# Nanobody substitutions against a thiamine-phosphate synthase

The nanobody studied here covers a mostly helical patch, with adjoining loops, on thiamine-phosphate synthase from Nitrospirota. On this surface a tryptophan lies among acidic side chains and arginines.

Target sequence: MPSIDFKVYLISDRTKTLGRPLSQVIGEAGRAGIAAVQFREKDLTLREQFEFASEIRSAAKQHKMQFFVNDRVDLCLALDAEGVHLPSSGFPVTVAREILGGSKLIGVSCHSMEEVQRAEWEGADFALLGPVYDTPSKRAYGLPLGIDVFKKVRRSAAIPLFAIGGVDRSKLKEVIDAGADGVAVISAILSSPDVYRECRLLMDEMKRLQGV

Starting nanobody: QVQLVESGGGLVQAGGSLRLSCAASGRISRFNIMGWYRQAPGKQRELVAAITRKGATNYGDFVKGRFTISRGNAKNTVYLQMNSLSVEDTAVYYCAAREPYGPFEAIFSPEFWEYWGQGTQVTVSS

The two are predicted to dock like this:
Amino acid sequence: MPSIDFKVYLISDRTKTLGRPLSQVIGEAGRAGIAAVQFREKDLTLREQFEFASEIRSAAKQHKMQFFVNDRVDLCLALDAEGVHLPSSGFPVTVAREILGGSKLIGVSCHSMEEVQRAEWEGADFALLGPVYDTPSKRAYGLPLGIDVFKKVRRSAAIPLFAIGGVDRSKLKEVIDAGADGVAVISAILSSPDVYRECRLLMDEMKRLQGV
Amino acid sequence: QVQLVESGGGLVQAGGSLRLSCAASGRISRFNIMGWYRQAPGKQRELVAAITRKGATNYGDFVKGRFTISRGNAKNTVYLQMNSLSVEDTAVYYCAAREPYGPFEAIFSPEFWEYWGQGTQVTVSS
């Protein structure tokens, strides 16, 4: 039975690695203890996604990271990924579940209480809720949700809920105190000049905030 | 064969409480969604509460915080704690279950549910 026990959910973006190969950055994150990664390279063709995701899948496997594919249920099956991650505009969760069966994980990107409620009722295994904080990449989408909305959604949700959007080490205490089961990050890890060190700092702080 | 067996119904004074139980038996060992419907005389069945295997809950609008649905440790038992009961809550209460997940909105339709219990009467006196 697959499970959701990771606390830091790394989302790929090959354009944010400071010119380093994505597989190298993912490998450094995995060596530091990051246990889950989503392959998310939306501008690539399907052929390019398959070839690139195969490379990243190998790096993730080498470091015992759970591997998720953005949107593409077919790539999830073709690469034998641990799961798929559905954007809000992707397949309904029930459709993805019918195709994948019970052995694959389904994560969902959510932007409201209603979206989280729908995702969990339809069988999602975890959800990201955001953007919690203001970020340059999300300003075109309006105001951030804020931590109070996150707290409210956490109280009603029964599946693991991850905070995303503007989350870095300085925000960890606030989101964990609000009840987040973990955090999802992109550039906070990918754009660090020392990925291994940054991941160690994130992991150590997460452990401290969640006990022991 | 799958059977759902309700218990815990009965007569109660307005303002009182009851706890309903439903146990599932048979070849299907796991239901992803279980719930409670009710049917008052002359009315259609309506959703009271539903719960997923992972513990997500939903309630009919009329519940207004008075009822709580929960699942037992084995997850093939479901409970309904009913507090602050009123005469309008008088009905036959049915346990329902479904093995696969389905569209969220469908939980409000009796056709969504694959298995039904025989019902237990709840009567609230004034």

All structures and outcomes below are computed from a structural model, so they are plausible but have not been verified by measurement. Numbering runs sequentially along each chain rather than by an antibody scheme, and residues belong to the binder unless marked as the target's. Each trial modifies the reference, meaning the best design so far, and is compared with it.

## Trial 1: G55L

G55 in CDR2 only grazes target A158. What does a leucine do here?

Prediction: The variant scores about level with the reference, which is kept. L55 also just brushes target A158, so the added side chain seems to find little to grip.

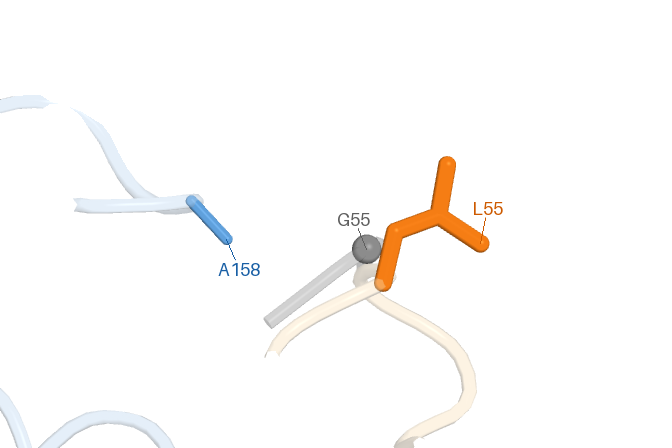
G55L beside target A158, with the old residue in gray, the new one in orange and the target in blue. Throughout, dashed lines are the polar contacts of just the one model drawn; a bond that most other predictions lack is treated as absent in the text.

## Trial 2: T52I, A56G, T57S

In CDR2, T52 rests against target W121, A56 meets target E120 and W121, and T57 skims that tryptophan. How does changing all three affect the design?

Prediction: It is far less likely to bind, by the model, and is dropped. No reliable placement emerges. Glycine may loosen the loop, or isoleucine may fit poorly, but the effects cannot be separated.

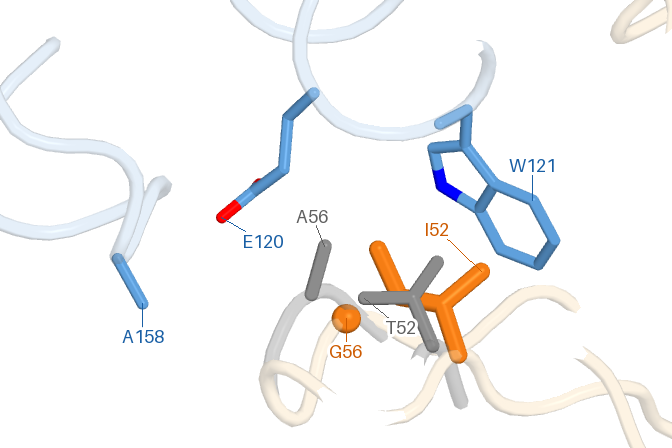
T52I and A56G with target E120, W121 and A158.

## Trial 3: P103G

P103 in CDR3 makes only glancing contact with target T94 and E122. What follows when it becomes glycine?

Prediction: The substitution is computed to be strongly unfavorable, so proline stays. The binding geometry becomes uncertain. Proline restricts the backbone whereas glycine frees it, which suggests that P103 helps hold CDR3 in shape.

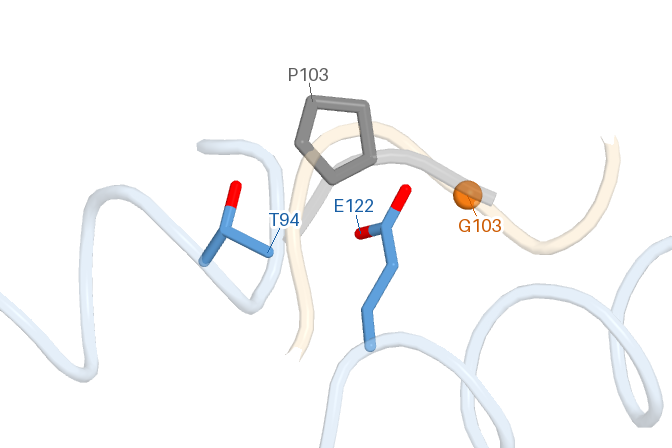
P103G near target T94 and E122.

## Trial 4: P100K

P100, also in CDR3, has no lasting contact with the target. How does lysine compare?

Prediction: This design scores above the reference and replaces it. K100 forms a salt bridge with target E98. The gain probably comes from a long, positive side chain reaching a carboxylate that proline could not engage.

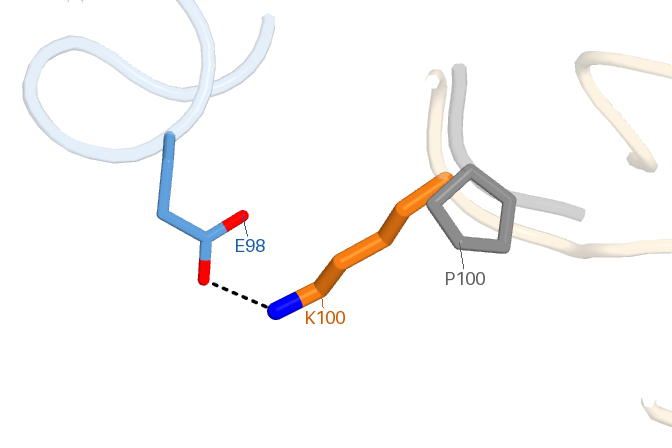
P100K with target E98.

## Trial 5: Y101Q

The CDR3 residue Y101 lies against target E122 and G123. What is the effect of glutamine?

Prediction: Binding is predicted to be much weaker, and tyrosine is retained. The model cannot place the variant with confidence. A flexible amide likely fails to replace the broad, flat surface of the ring.

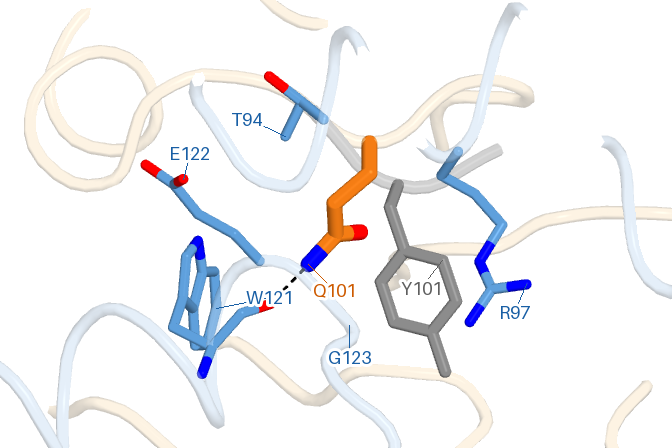
Y101Q among target R97, W121, E122 and G123.

## Trial 6: A50W

A50 in CDR2 sits against target W121. What happens with a tryptophan in its place?

Prediction: The variant scores far below the reference and is set aside. It has no dependable bound arrangement, perhaps because a space that suits a methyl group cannot hold an indole ring.

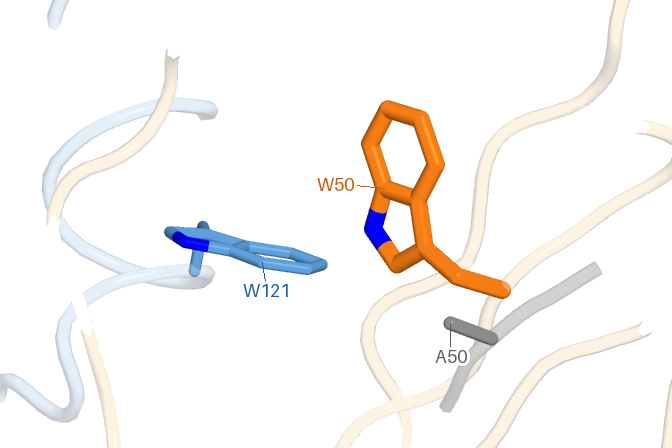
A50W next to target W121.

## Trial 7: T52N, F104W, I107V

T52 in CDR2 and I107 in CDR3 both contact target W121. F104 in CDR3 lies against target R118, W121 and E122, with a backbone hydrogen bond to the last. How does this combination fare?

Prediction: It is predicted to bind more tightly and becomes the reference. All three new residues touch target W121. N52 also hydrogen-bonds to the backbone of target E120 and W121, while W104 reaches target Q117 but gives up the contacts with target R118 and E122.

Elsewhere, G102 gains a backbone hydrogen bond to target W121, and K100 settles against target E98. E105 is no longer near the like charge of target E122, although K54 now approaches that of target R97. The new hydrogen bonds plausibly help, but no single substitution can take the credit.

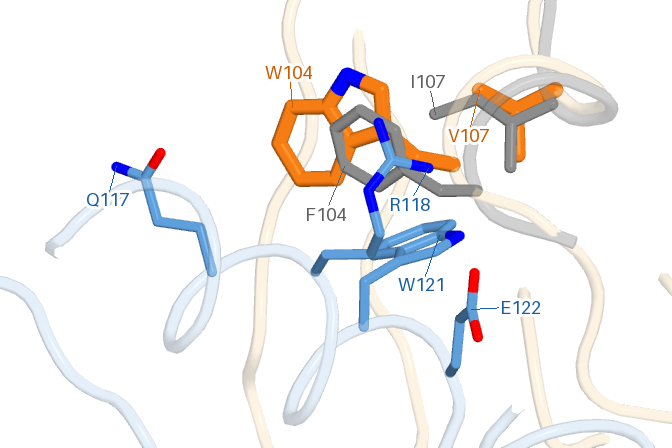
F104W and I107V with target Q117, R118, W121 and E122.

## Trial 8: A50Y, N52I, K54A

In CDR2, A50 and N52 contact target W121, and N52 also bonds to the target backbone. K54 forms a salt bridge with target D125 and leans on target I159. What comes of replacing them together?

Prediction: The set is computed to be highly unfavorable and is not adopted. No trustworthy complex results. Crowding at position 50, loss of the amide and loss of the positive charge could each contribute.

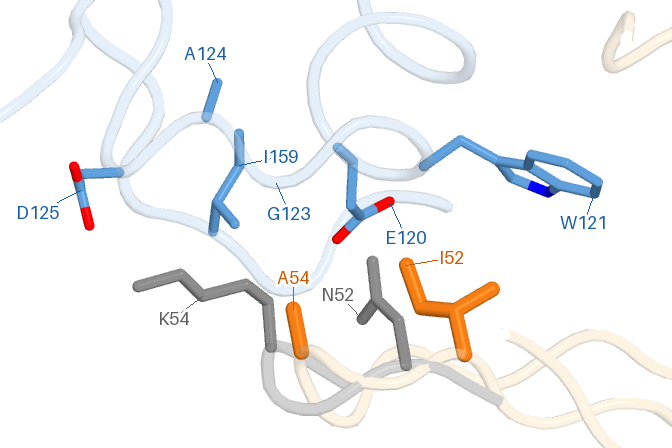
K54A and N52I with target E120, W121, D125 and I159.

## Trial 9: N52L, K54N, K100A

N52 bonds to the backbone of target E120 and W121, while K54 and K100 pair with target D125 and E98, respectively. How do leucine, asparagine and alanine compare?

Prediction: By the model, binding is much less likely, and the reference stands. L52 touches target E120 and W121 without hydrogen bonds, N54 hydrogen-bonds to target E120, and A100 has no stable partner. Target W121 also loses its contact with A56 and its bond to G102. The new hydrogen bond apparently cannot repay the lost polar interactions.

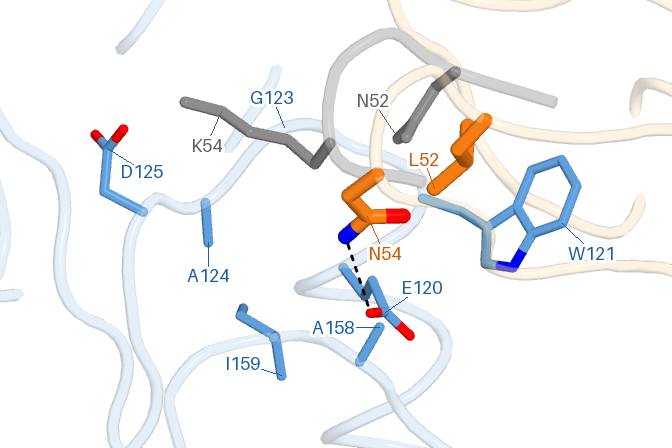
K54N and N52L with target E120, W121, D125 and I159.

## Trial 10: A56K

A56 in CDR2 nestles against target E120 and W121. What does lysine change?

Prediction: The variant scores below the reference, so alanine stays. K56 keeps those contacts, reaches target Q117 and forms a salt bridge with target E120. However, K54 loses touch with target I159 and is no longer near target R97, and W104 loses target Q117. Disturbing these neighbors may cost more than the new salt bridge provides.

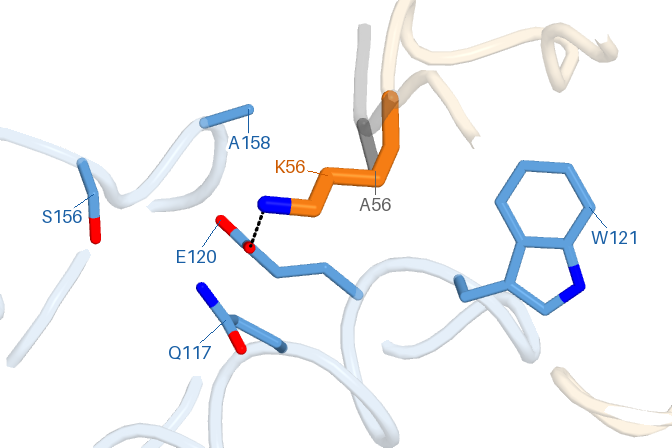
A56K with target Q117, E120 and W121.

## Trial 11: A56K, R98G, W104G

A56 contacts target E120 and W121. In CDR3, R98 has no persistent target contact, and W104 lies against target Q117 and W121. What results from one lysine and two glycines?

Prediction: The design is predicted to bind far more weakly and is discarded. Its position on the target is unresolved. A56K alone is less damaging, so removing the ring or loosening CDR3 probably adds to the loss.

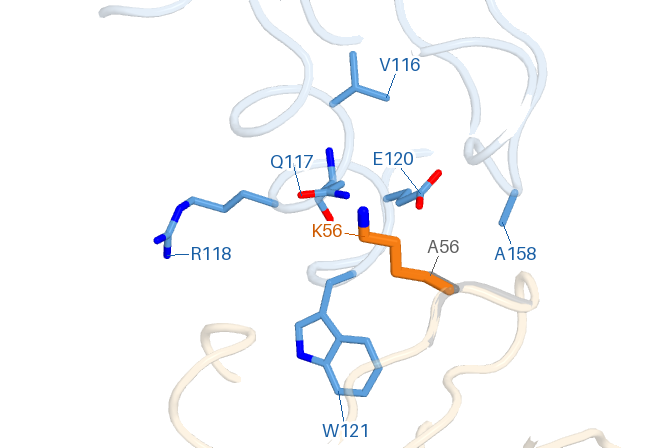
A56K with target Q117, E120 and W121, the variant overlaid on the earlier design's pose.

## Trial 12: N58R

N58 in CDR2 touches target W121. How does arginine perform there?

Prediction: The substitution is computed to be favorable and is carried into the new reference. R58 still contacts target W121 and forms no salt bridge. W104 gains a backbone hydrogen bond to target E122, while G102 loses its bond to target W121. Arginine's flat, positive end often suits aromatic rings, which may explain the gain, though the contacts do not establish it.

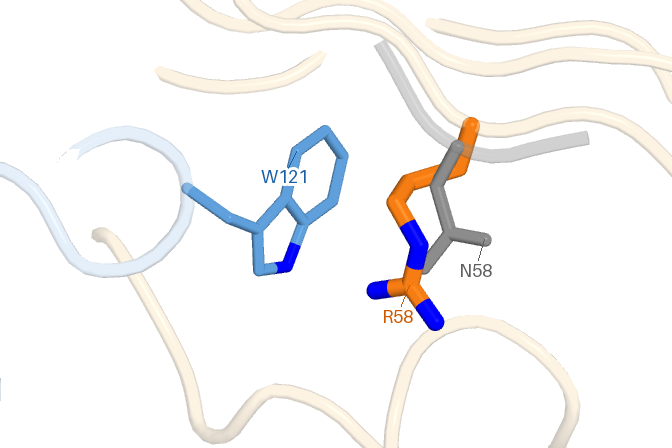
N58R beside target W121.

## Trial 13: W104Y

W104 now lies against target Q117, R118 and W121, with a backbone hydrogen bond to target E122. What if it becomes tyrosine?

Prediction: The variant is about as likely to bind, by the model, and the reference keeps tryptophan. Y104 makes the same contacts, suggesting that either aromatic side chain can cover this spot.

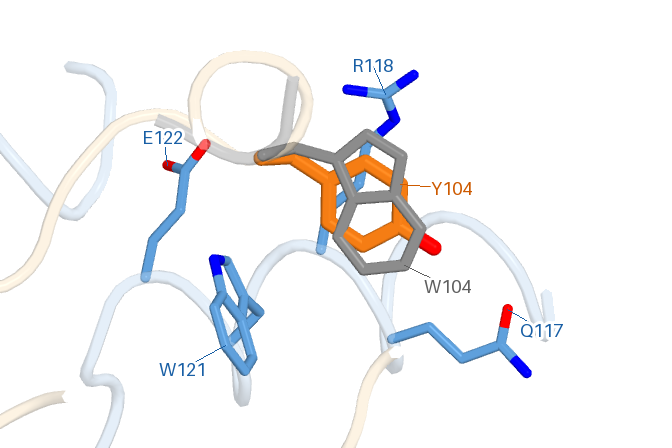
W104Y with target Q117, R118, W121 and E122.

## Trial 14: R58N, K100P, W104F

R58 contacts target W121, K100 pairs with target E98, and W104 covers target Q117, R118 and W121. What happens when all three return to their starting identities?

Prediction: The result scores far below the reference, which remains in place. The model finds no convincing binding mode. Undoing two individually favorable substitutions probably contributes, while the share of W104F is unknown.

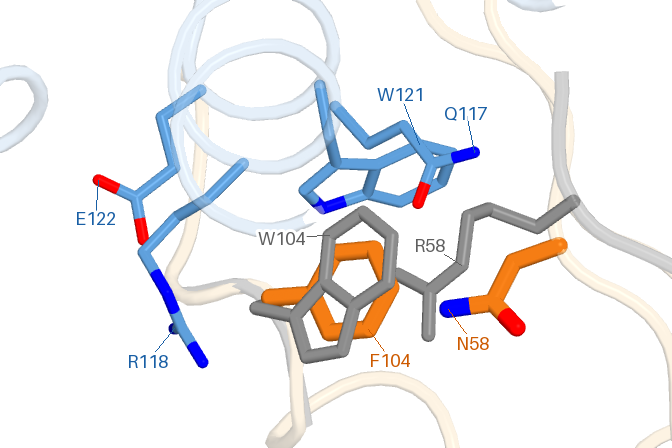
W104F and R58N with target Q117, R118, W121 and E122.

## Trial 15: N52W

N52 touches target W121 and hydrogen-bonds to the backbone of target E120 and W121. How does tryptophan fare in this CDR2 position?

Prediction: Much weaker binding is predicted, so asparagine stays. The variant cannot be reliably positioned. The large ring likely crowds the target helix and cannot reproduce the amide's hydrogen bonds.

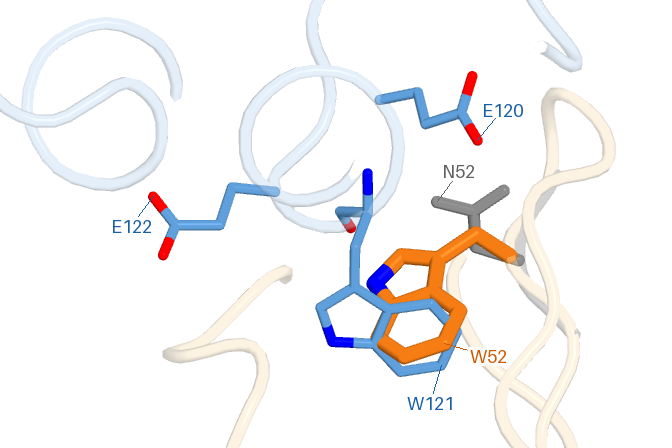
N52W with target E120, W121 and E122, the variant overlaid on the earlier design's pose.

## Trial 16: A56N, K100Y, P103K

A56 meets target E120 and W121, K100 pairs with target E98, and P103 brushes target T94, W121 and E122. What is the joint effect of these substitutions?

Prediction: They are computed to be very unfavorable, and none is kept. The bound structure is uncertain. Tyrosine cannot form the salt bridge, and added bulk at 56 or a looser backbone at 103 may compound the loss.

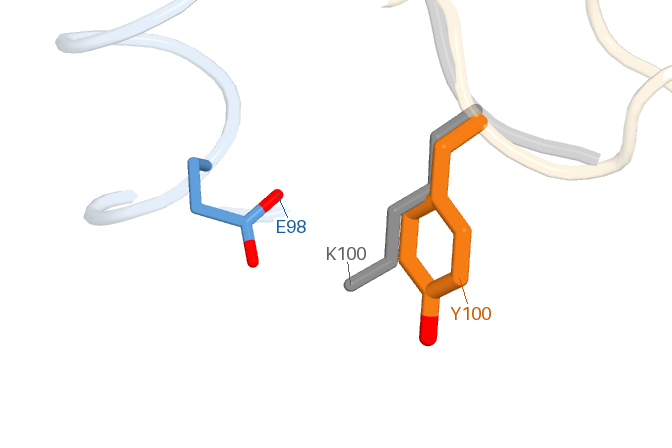
K100Y with target E98, the variant overlaid on the earlier design's pose.

## Trial 17: I51M, K54S, E105W

In CDR2, I51 grazes target W121, and K54 pairs with target D125 while touching target I159. E105 in CDR3 forms a salt bridge with target R118. Where does this variant land?

Prediction: It scores below the reference and is not retained. M51 still skims target W121, S54 only brushes target A124, A158 and I159, and W105 hardly reaches target R118. The lost salt bridges are the likely cause, though neither is tested alone.

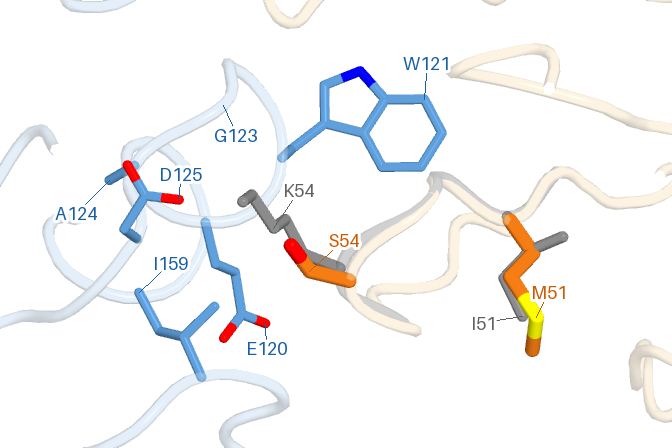
K54S and I51M with target W121, A124, D125 and I159.

## The final design

The best design overall comes from trial 12 and carries T52N, N58R, P100K, F104W and I107V. It scores far above the starting nanobody, and its interface is modelled with confidence.

Final sequence: QVQLVESGGGLVQAGGSLRLSCAASGRISRFNIMGWYRQAPGKQRELVAAINRKGATRYGDFVKGRFTISRGNAKNTVYLQMNSLSVEDTAVYYCAAREKYGPWEAVFSPEFWEYWGQGTQVTVSS

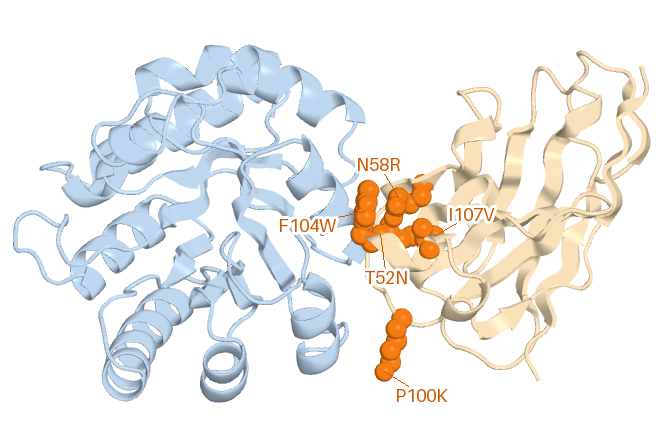
The whole final complex, with the target in pale blue, the binder in pale orange and side chains that differ from the start as orange spheres.

## What this target wants from a binder

The predictions favor a binder that surrounds target W121, here with I33, A50, N52, A56, R58, W104 and V107. They prefer alanine at 50 and 56, arginine at 58, and tryptophan or tyrosine at 104. Asparagine at 52 bonds to the target backbone and, like valine at 107, belongs to a favorable combination.

Around this core, the model favors tyrosine at 101, against target R97, E122 and G123, along with complementary charges: K100 for target E98, K54 for target D125 and E105 for target R118. Of these charges, only K100 is supported by a single substitution.

The predictions argue against large rings at 50 or 52, glutamine at 101, glycine in place of P103, and removing several salt bridges together. They also disfavor lysine at 56, where a new charge pair comes with the loss of neighboring contacts.